# Nanobody substitutions against an Actinomycetes carrier domain-containing protein

The target is a carrier domain-containing protein from Actinomycetes.

Target sequence: MWDESFGELLRKHLPLLESGDELTPDLSLRDFGLDSMGMVSLLSSLEDMYGVRFVDDALNDDNFATPETLWNALAAMR

Starting nanobody, numbered sequentially rather than by an antibody scheme: QVQLQESGGGLVQAGGSLRLSCAASGSTFSITIGGWYRQAPGKQREFVAISYRDLTKYAGSVKGRFTISRDNAKNTVYLQMNSLEPEDTAVYYCNVLIGNTQYWGQGTQVTVSA

Co-folded model of the target and the binder:
Amino acid sequence: MWDESFGELLRKHLPLLESGDELTPDLSLRDFGLDSMGMVSLLSSLEDMYGVRFVDDALNDDNFATPETLWNALAAMR
Amino acid sequence: QVQLQESGGGLVQAGGSLRLSCAASGSTFSITIGGWYRQAPGKQREFVAISYRDLTKYAGSVKGRFTISRDNAKNTVYLQMNSLEPEDTAVYYCNVLIGNTQYWGQGTQVTVSA
């Protein structure tokens, strides 16, 4: 699905996801603490980690809904 | 020490406009992320708008009516609020990232009368 670095980065931006909890593909990022400032910080970190640049309306609820949707949005830009 | 000065709130009739400002001082760093949140009486604080580089995001309830912008020379974030409705009545807070630190404004009241 996604690589280990992506999962580790996501966990850093999900303060309500405990270390024993599974990061599932359909997990609601918002329910586990990703707010709008966190979305921007996460987006910036992904740009640095994967060498991509998000543009247009990339900061949207669909892209940042779950680990799977975010990974797919990132993959579409690589 | 960083200081945030919020202004532009007040009382306005429905359909009217206001422009909120949030100016940062006391730092050599610019605002890199600027945002606005609001809290109506008896409700949880909710996201309104955020700006990062050329990227913006708006709450669905304000999209098309509100516009966030930044003036890096003045280290200031703005929220242009058009077509105001009574449901927009709230205390509005700016939230900014400067350097690696988040700062919150003290809040400014916006009241929209019918």
């Amino acid at each position: 699905m996604w690589d280990e670095s992506f999962g580790e980065l996501l966990r850093k931006h999900l303060p309500l996801l405990e270390s024993g909890d599974e990061l599932t593909p359909d997990l609601s990022l918002r329910d586990f603490g990703l707010d709008s400032m966190g979305m921007v910080s996460l987006l910036s970190s992904l740009e640095d980690m994967y060498g991509v640049r998000f543009v247009d309306d990339a900061l949207n609820d669909d892209n940042f809904a779950t680990p799977e949707t975010l990974w797919n949005a990132l993959a579409a830009m690589r | 020490q960083v200081q945030l000065q919020e202004s532009g709130g007040g009382l306005v009739q429905a359909g009217g406009s206001l422009r909120l400002s949030c100016a940062a001082s006391g730092s050599t760093f610019s605002i890199t992320i600027g945002g606005w949140y609001r809290q109506a009486p008896g409700k949880q604080r909710e996201f309104v708008a955020i700006s990062y580089r050329d990227l913006t995001k708006y709450a669905g309830s304000v999209k098309g009516r509100f516009t966030i912008s930044r003036d890096n020379a003045k280290n200031t974030v703005y929220l242009q609020m058009n077509s105001l409705e009574p449901e927009d009545t709230a205390v509005y807070y700016c939230n900014v990232l400067i350097g690696n630190t988040q700062y919150w404004g003290q809040g400014t009241q916006v009241t929209v009368s019918a």

All structures and binding outcomes here are computed, not measured.

## Leucine 55 to isoleucine, asparagine 100 to aspartate

How do these substitutions, in CDR2 and CDR3 respectively, affect the starting nanobody?

Result: The candidate ranks worse and cannot be docked with confidence. Binder Leu55 rests against target Leu43, Phe54, Val55 and Leu59, while Asn100 has no lasting contact. Isoleucine's earlier branch may fit that hydrophobic patch poorly, but neither substitution is isolated. The starting design remains the current lead.

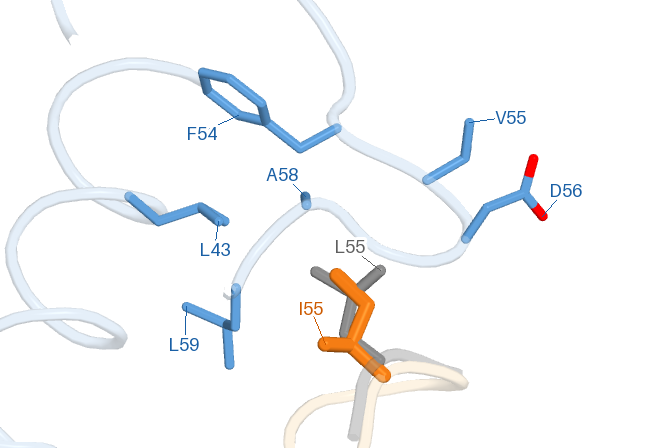
Leucine 55 to isoleucine near target Leu43, Phe54, Val55 and Leu59, with the old side chain gray, the new orange and target residues blue. Here and below, any dashes link polar atoms that lie close in one sampled model; some don't hold up in repeat predictions, and the text doesn't count them.

## Leucine 55 to arginine

What happens with a positive charge at this position?

Result: Predicted affinity falls sharply, and no reliable pose emerges. Burying a charge among the target's nonpolar side chains is probably costly. Leu55 stays.

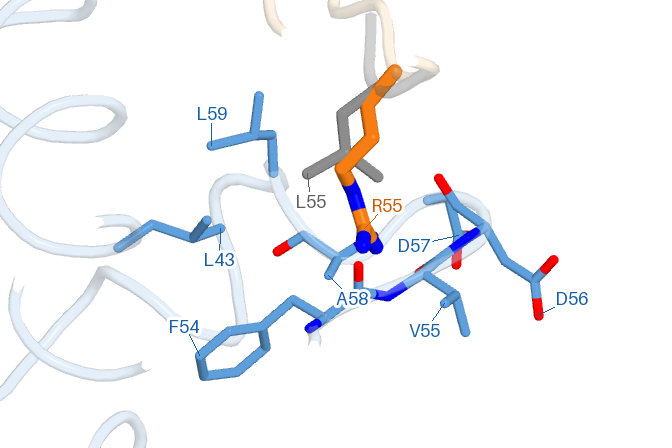
Leucine 55 to arginine, overlaid on the earlier pose, near target Leu43, Phe54, Val55 and Leu59.

## Lysine 57 to tyrosine

How does an aromatic ring compare with lysine here in CDR2?

Result: The candidate outperforms in silico and becomes the current lead. Lys57 touches target Met39 and Leu59 and forms a salt bridge with Asp61, but lies near the like-charged Arg30. Tyrosine keeps the nonpolar contacts, adds target Ser36 and Asn60, and hydrogen-bonds to both Arg30 and Asp61. Broader packing without repulsion likely outweighs losing the salt bridge and binder Tyr52's hydrogen bond to target Ser44.

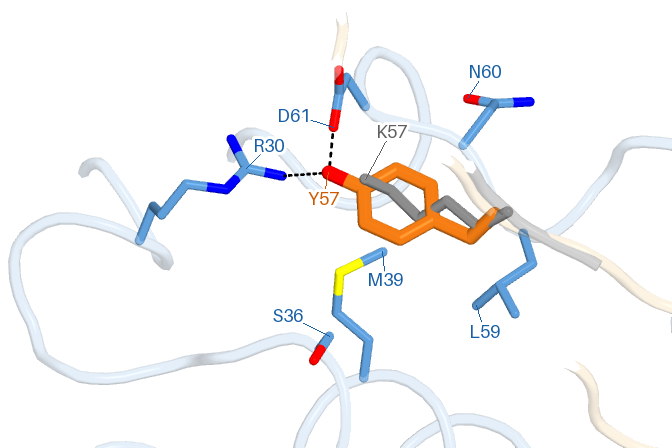
Lysine 57 to tyrosine among target Arg30, Met39, Leu59 and Asp61.

## Tyrosine 57 to arginine

What does arginine do in the same spot?

Result: It is predicted to diminish binding greatly. Arginine pairs with target Asp61 and hydrogen-bonds to Ser36, but gives up Leu59 and Asn60 and puts positive charge beside Arg30 again. The salt bridge seems poor compensation, so Tyr57 stays.

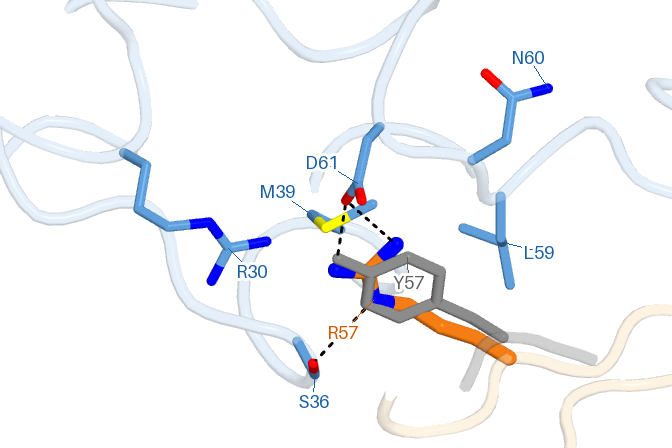
Tyrosine 57 to arginine among target Arg30, Ser36, Leu59 and Asp61.

## Threonine 56 to lysine

How does the current lead respond to a longer, charged residue at this CDR2 position?

Result: Predicted affinity holds about steady. Both side chains only graze target Leu59, which may explain the tolerance. The substitution is not adopted.

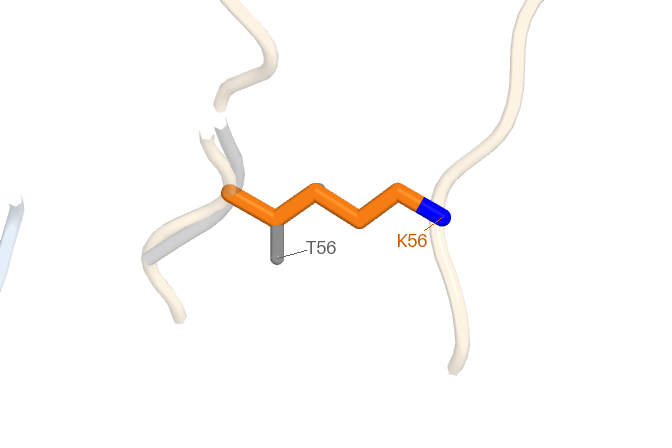
Threonine 56 to lysine, with no target residue near enough to draw.

## Arginine 53 to serine

What follows from shortening this CDR2 side chain?

Result: The candidate ranks far worse, with its placement uncertain. Binder Arg53 forms a salt bridge with target Glu47, hydrogen-bonds to the backbone of target Phe54, and lies against the target's own Arg53 despite their like charges. Serine presumably lacks the reach and charge to replace that anchor, so arginine is retained.

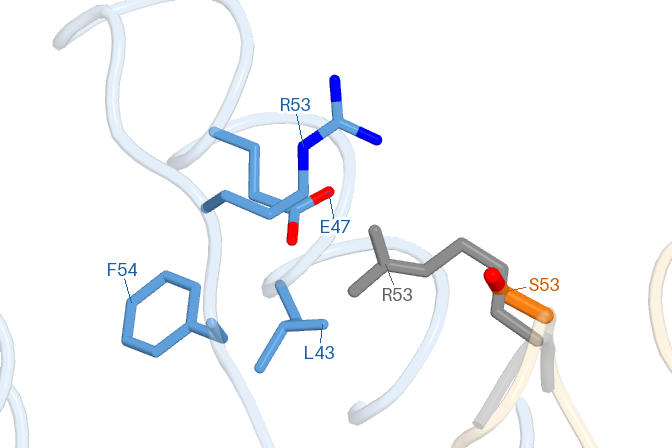
Arginine 53 to serine near target Glu47, Arg53 and Phe54.

## Leucine 55 to tryptophan, tyrosine 57 to methionine

How does this pair of hydrophobic replacements fare?

Result: It underperforms badly in silico and yields no trustworthy pose. Tryptophan may crowd the patch around target Leu43, and methionine cannot reproduce tyrosine's hydrogen bonds to target Arg30 and Asp61. Either could be responsible, and neither is kept.

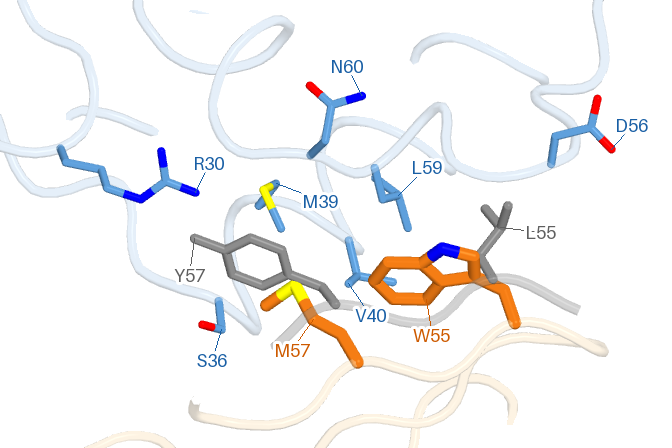
Leucine 55 to tryptophan and tyrosine 57 to methionine near target Arg30, Met39, Val40 and Leu59.

## Phenylalanine 29 to serine, tyrosine 57 to arginine

What happens when a CDR1 substitution accompanies Arg57?

Result: Predicted affinity falls, and the current lead stands. Arg57 again bridges to target Asp61 while sitting near Arg30 and losing Leu59. Binder position 29 has no stable contact either way, so the contacts do not explain why the drop is milder than with Arg57 alone.

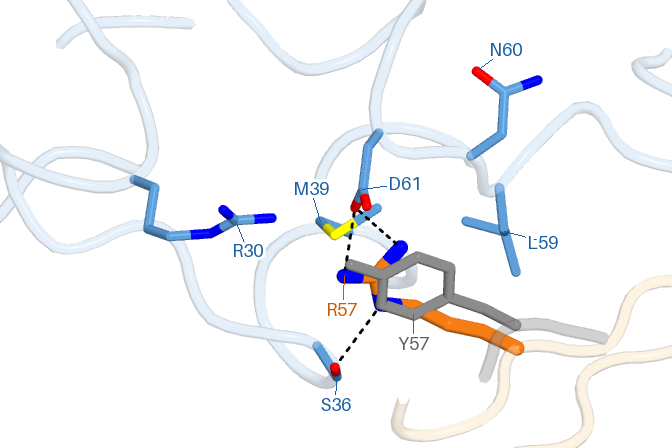
Tyrosine 57 to arginine near target Arg30, Met39 and Asp61.

## Threonine 56 to lysine, tyrosine 57 to lysine

How do two adjacent lysines compare with the current lead?

Result: The candidate ranks worse and is dropped. Lys57 touches target Met39 and Leu59 and pairs with Asp61, but loses the Arg30 hydrogen bond and the Asn60 contact. Binder Ile50 also leaves target Met37. Since Lys56 alone is neutral, losing tyrosine is the likely cause.

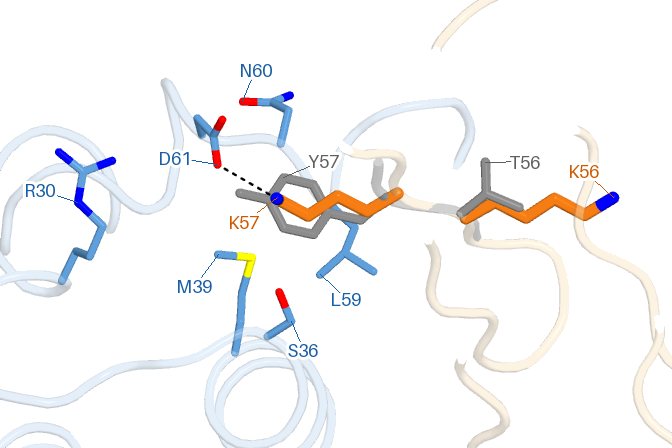
Threonine 56 to lysine and tyrosine 57 to lysine near target Arg30, Leu59 and Asp61.

## Asparagine 100 to glycine

What is the effect of removing this CDR3 side chain?

Result: The ranking is essentially unchanged, and Asn100 stays. Neither residue engages the target steadily. Binder Tyr52 regains its hydrogen bond to target Ser44 without evident benefit.

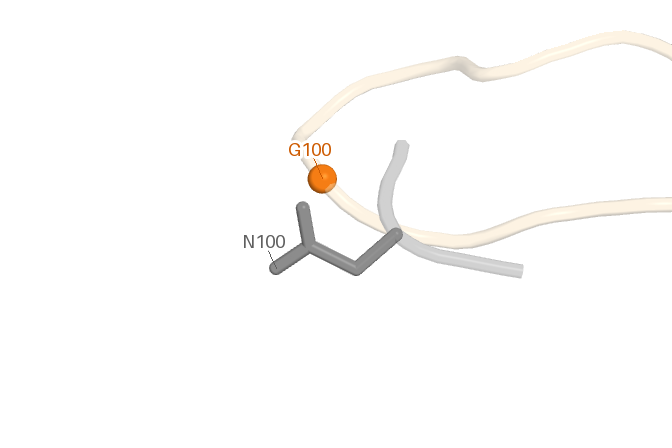
Asparagine 100 to glycine, with no target residue close enough to show.

## Isoleucine 33 to valine, glutamine 102 to histidine

What do a smaller CDR1 residue and a ring in CDR3 do together?

Result: They are predicted to boost binding, and both enter the current lead. Val33 keeps target Val40 but releases Met37, while His102 settles against Met37, which glutamine only brushes. Binder Tyr37 and Asn95 also reach Met37, and Tyr52 touches target Ser44, though Tyr57 loses Ser36. Fuller enclosure of the methionine plausibly explains the gain, but this candidate cannot divide the credit.

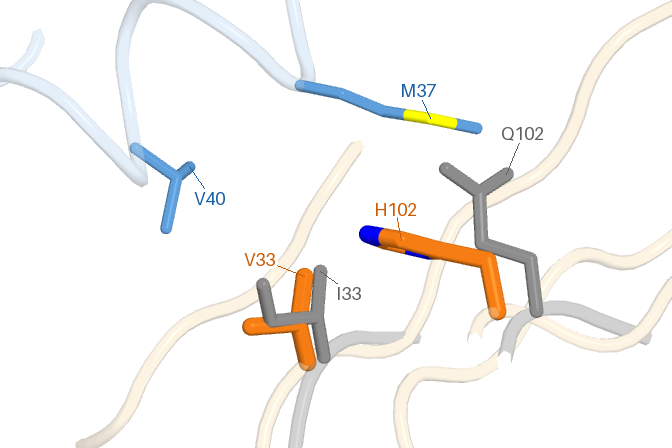
Isoleucine 33 to valine and glutamine 102 to histidine beside target Met37 and Val40.

## Leucine 55 to methionine, asparagine 95 to lysine

How do longer, flexible side chains in CDR2 and CDR3 perform?

Result: Predicted affinity falls steeply, and both are discarded. Met55 holds target Leu43 and Leu59 but loses Phe54 and Val55. Lys95 still touches target Met37, as does Val33 now, but binder Tyr37 and Trp104 no longer do. Two hydrophobic sites appear disturbed at once.

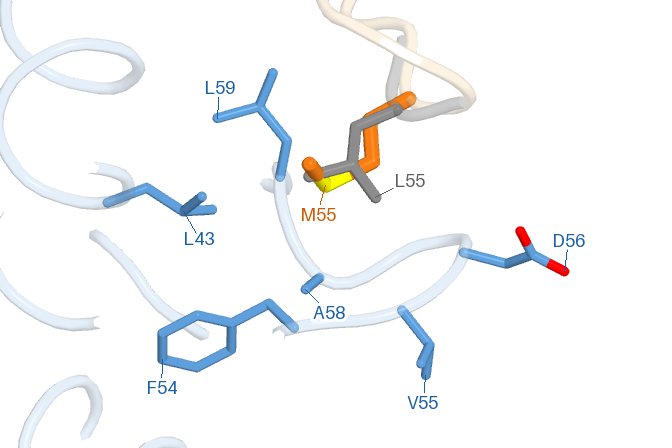
Leucine 55 to methionine near target Leu43, Phe54, Val55 and Leu59.

## Tyrosine 52 to leucine, histidine 102 to alanine

What comes of replacing two rings with aliphatic side chains?

Result: The candidate ranks far worse, leaving the current lead in place. In CDR2, Leu52 reaches only target Val40, whereas tyrosine also covers Leu43 and Ser44. Ala102 loses target Met37, as do binder Tyr37, Asn95 and Trp104. Both losses may contribute.

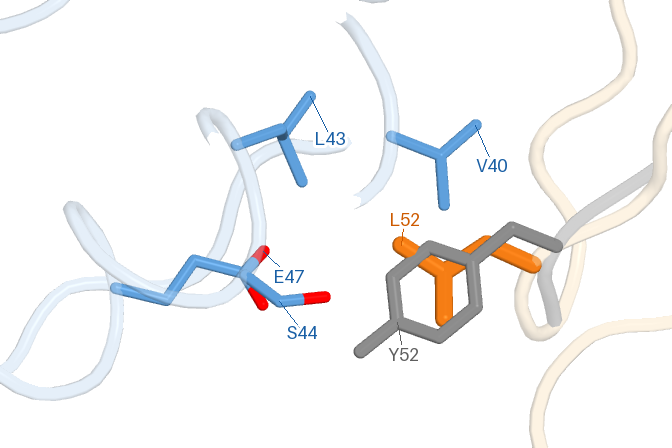
Tyrosine 52 to leucine near target Val40, Leu43 and Ser44.

## Threonine 56 to lysine, histidine 102 to glutamine

What happens when glutamine returns alongside Lys56?

Result: This candidate underperforms in silico and is set aside. Gln102 only skims target Met37, and binder Tyr37, Asn95 and Trp104 lose it, though Val33 gains it. Lys56 still just grazes target Leu59 and is neutral in the earlier candidate, suggesting that histidine supports the cluster around Met37.

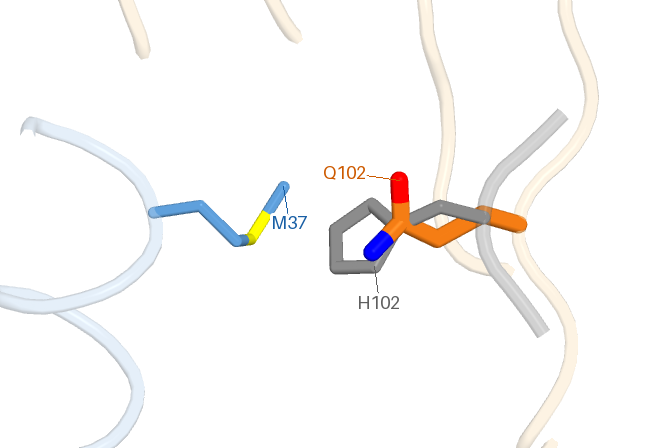
Histidine 102 to glutamine beside target Met37.

## Asparagine 95 to lysine

How does this substitution behave alone?

Result: It is predicted to diminish binding, so Asn95 stays. Lysine touches target Met37, but binder Tyr37 and Trp104 lose that contact, perhaps displaced by the long, charged chain. The steeper fall when Met55 is also present suggests that Met55 carries its own cost.

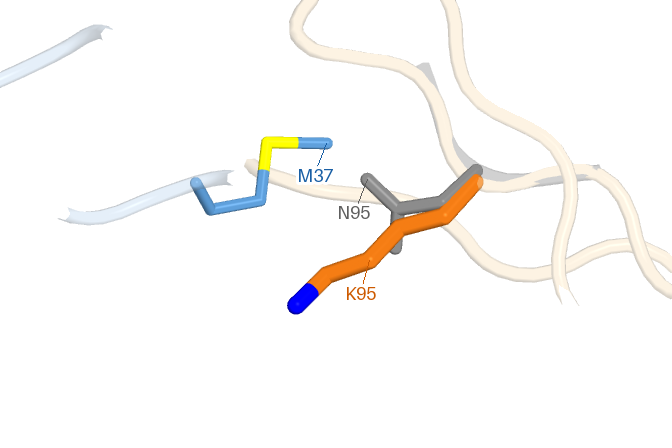
Asparagine 95 to lysine beside target Met37.

## Tyrosine 52 to arginine

How does a positive charge fare at this CDR2 position?

Result: Predicted affinity falls sharply, and Tyr52 is kept. Arginine retains target Val40, hydrogen-bonds to Ser44 and forms a salt bridge with Glu47, but loses Leu43. Binder Ile50 also loses target Ser36. Leu52 misses Leu43 too, suggesting that the ring's coverage of this helix matters more than extra polar bonds.

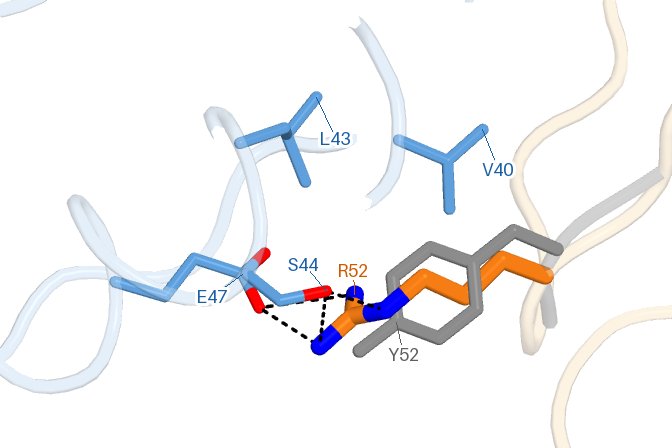
Tyrosine 52 to arginine near target Val40, Leu43, Ser44 and Glu47.

## The final design and the target's preferences

The best design combines lysine 57 to tyrosine, isoleucine 33 to valine and glutamine 102 to histidine. It ranks far better than the start, with a confidently modelled interface.

Final sequence: QVQLQESGGGLVQAGGSLRLSCAASGSTFSITVGGWYRQAPGKQREFVAISYRDLTYYAGSVKGRFTISRDNAKNTVYLQMNSLEPEDTAVYYCNVLIGNTHYWGQGTQVTVSA

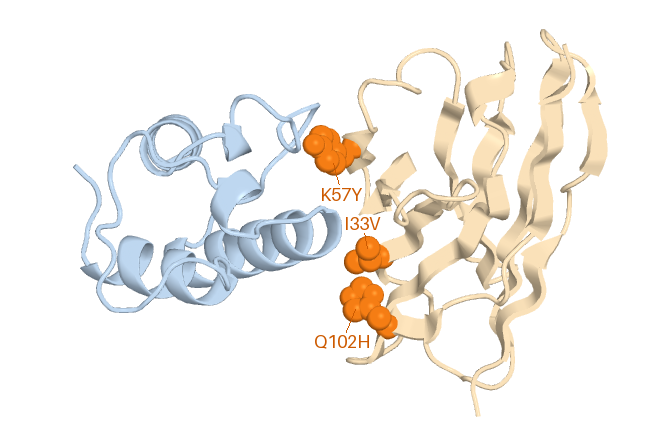
The final complex, with the target pale blue, the binder pale orange and the substituted side chains as orange spheres.

The predictions favor a CDR2 with four well-matched side chains. Binder Tyr52 lays a ring across target Val40, Leu43 and Ser44, and binder Arg53 reaches target Glu47 and the Phe54 backbone. Binder Leu55 fits the hydrophobic patch between the target's helical Leu43 and its loop residues Phe54, Val55 and Leu59. Binder Tyr57 offers a neutral, hydrogen-bonding ring between target Arg30 and Asp61.

They also favor enclosing target Met37 with binder Tyr37, Ile50, Asn95, His102 and Trp104, while Val33 touches target Val40. Binder positions 56 and 100 tolerate lysine and glycine, respectively, without gain.

The predictions disfavor positive charge at binder positions 52, 55, 57 and 95, shortening Arg53, and giving up Leu55 or the ring at 102. On this target, a salt bridge gained at the expense of packing is predicted to be a poor trade.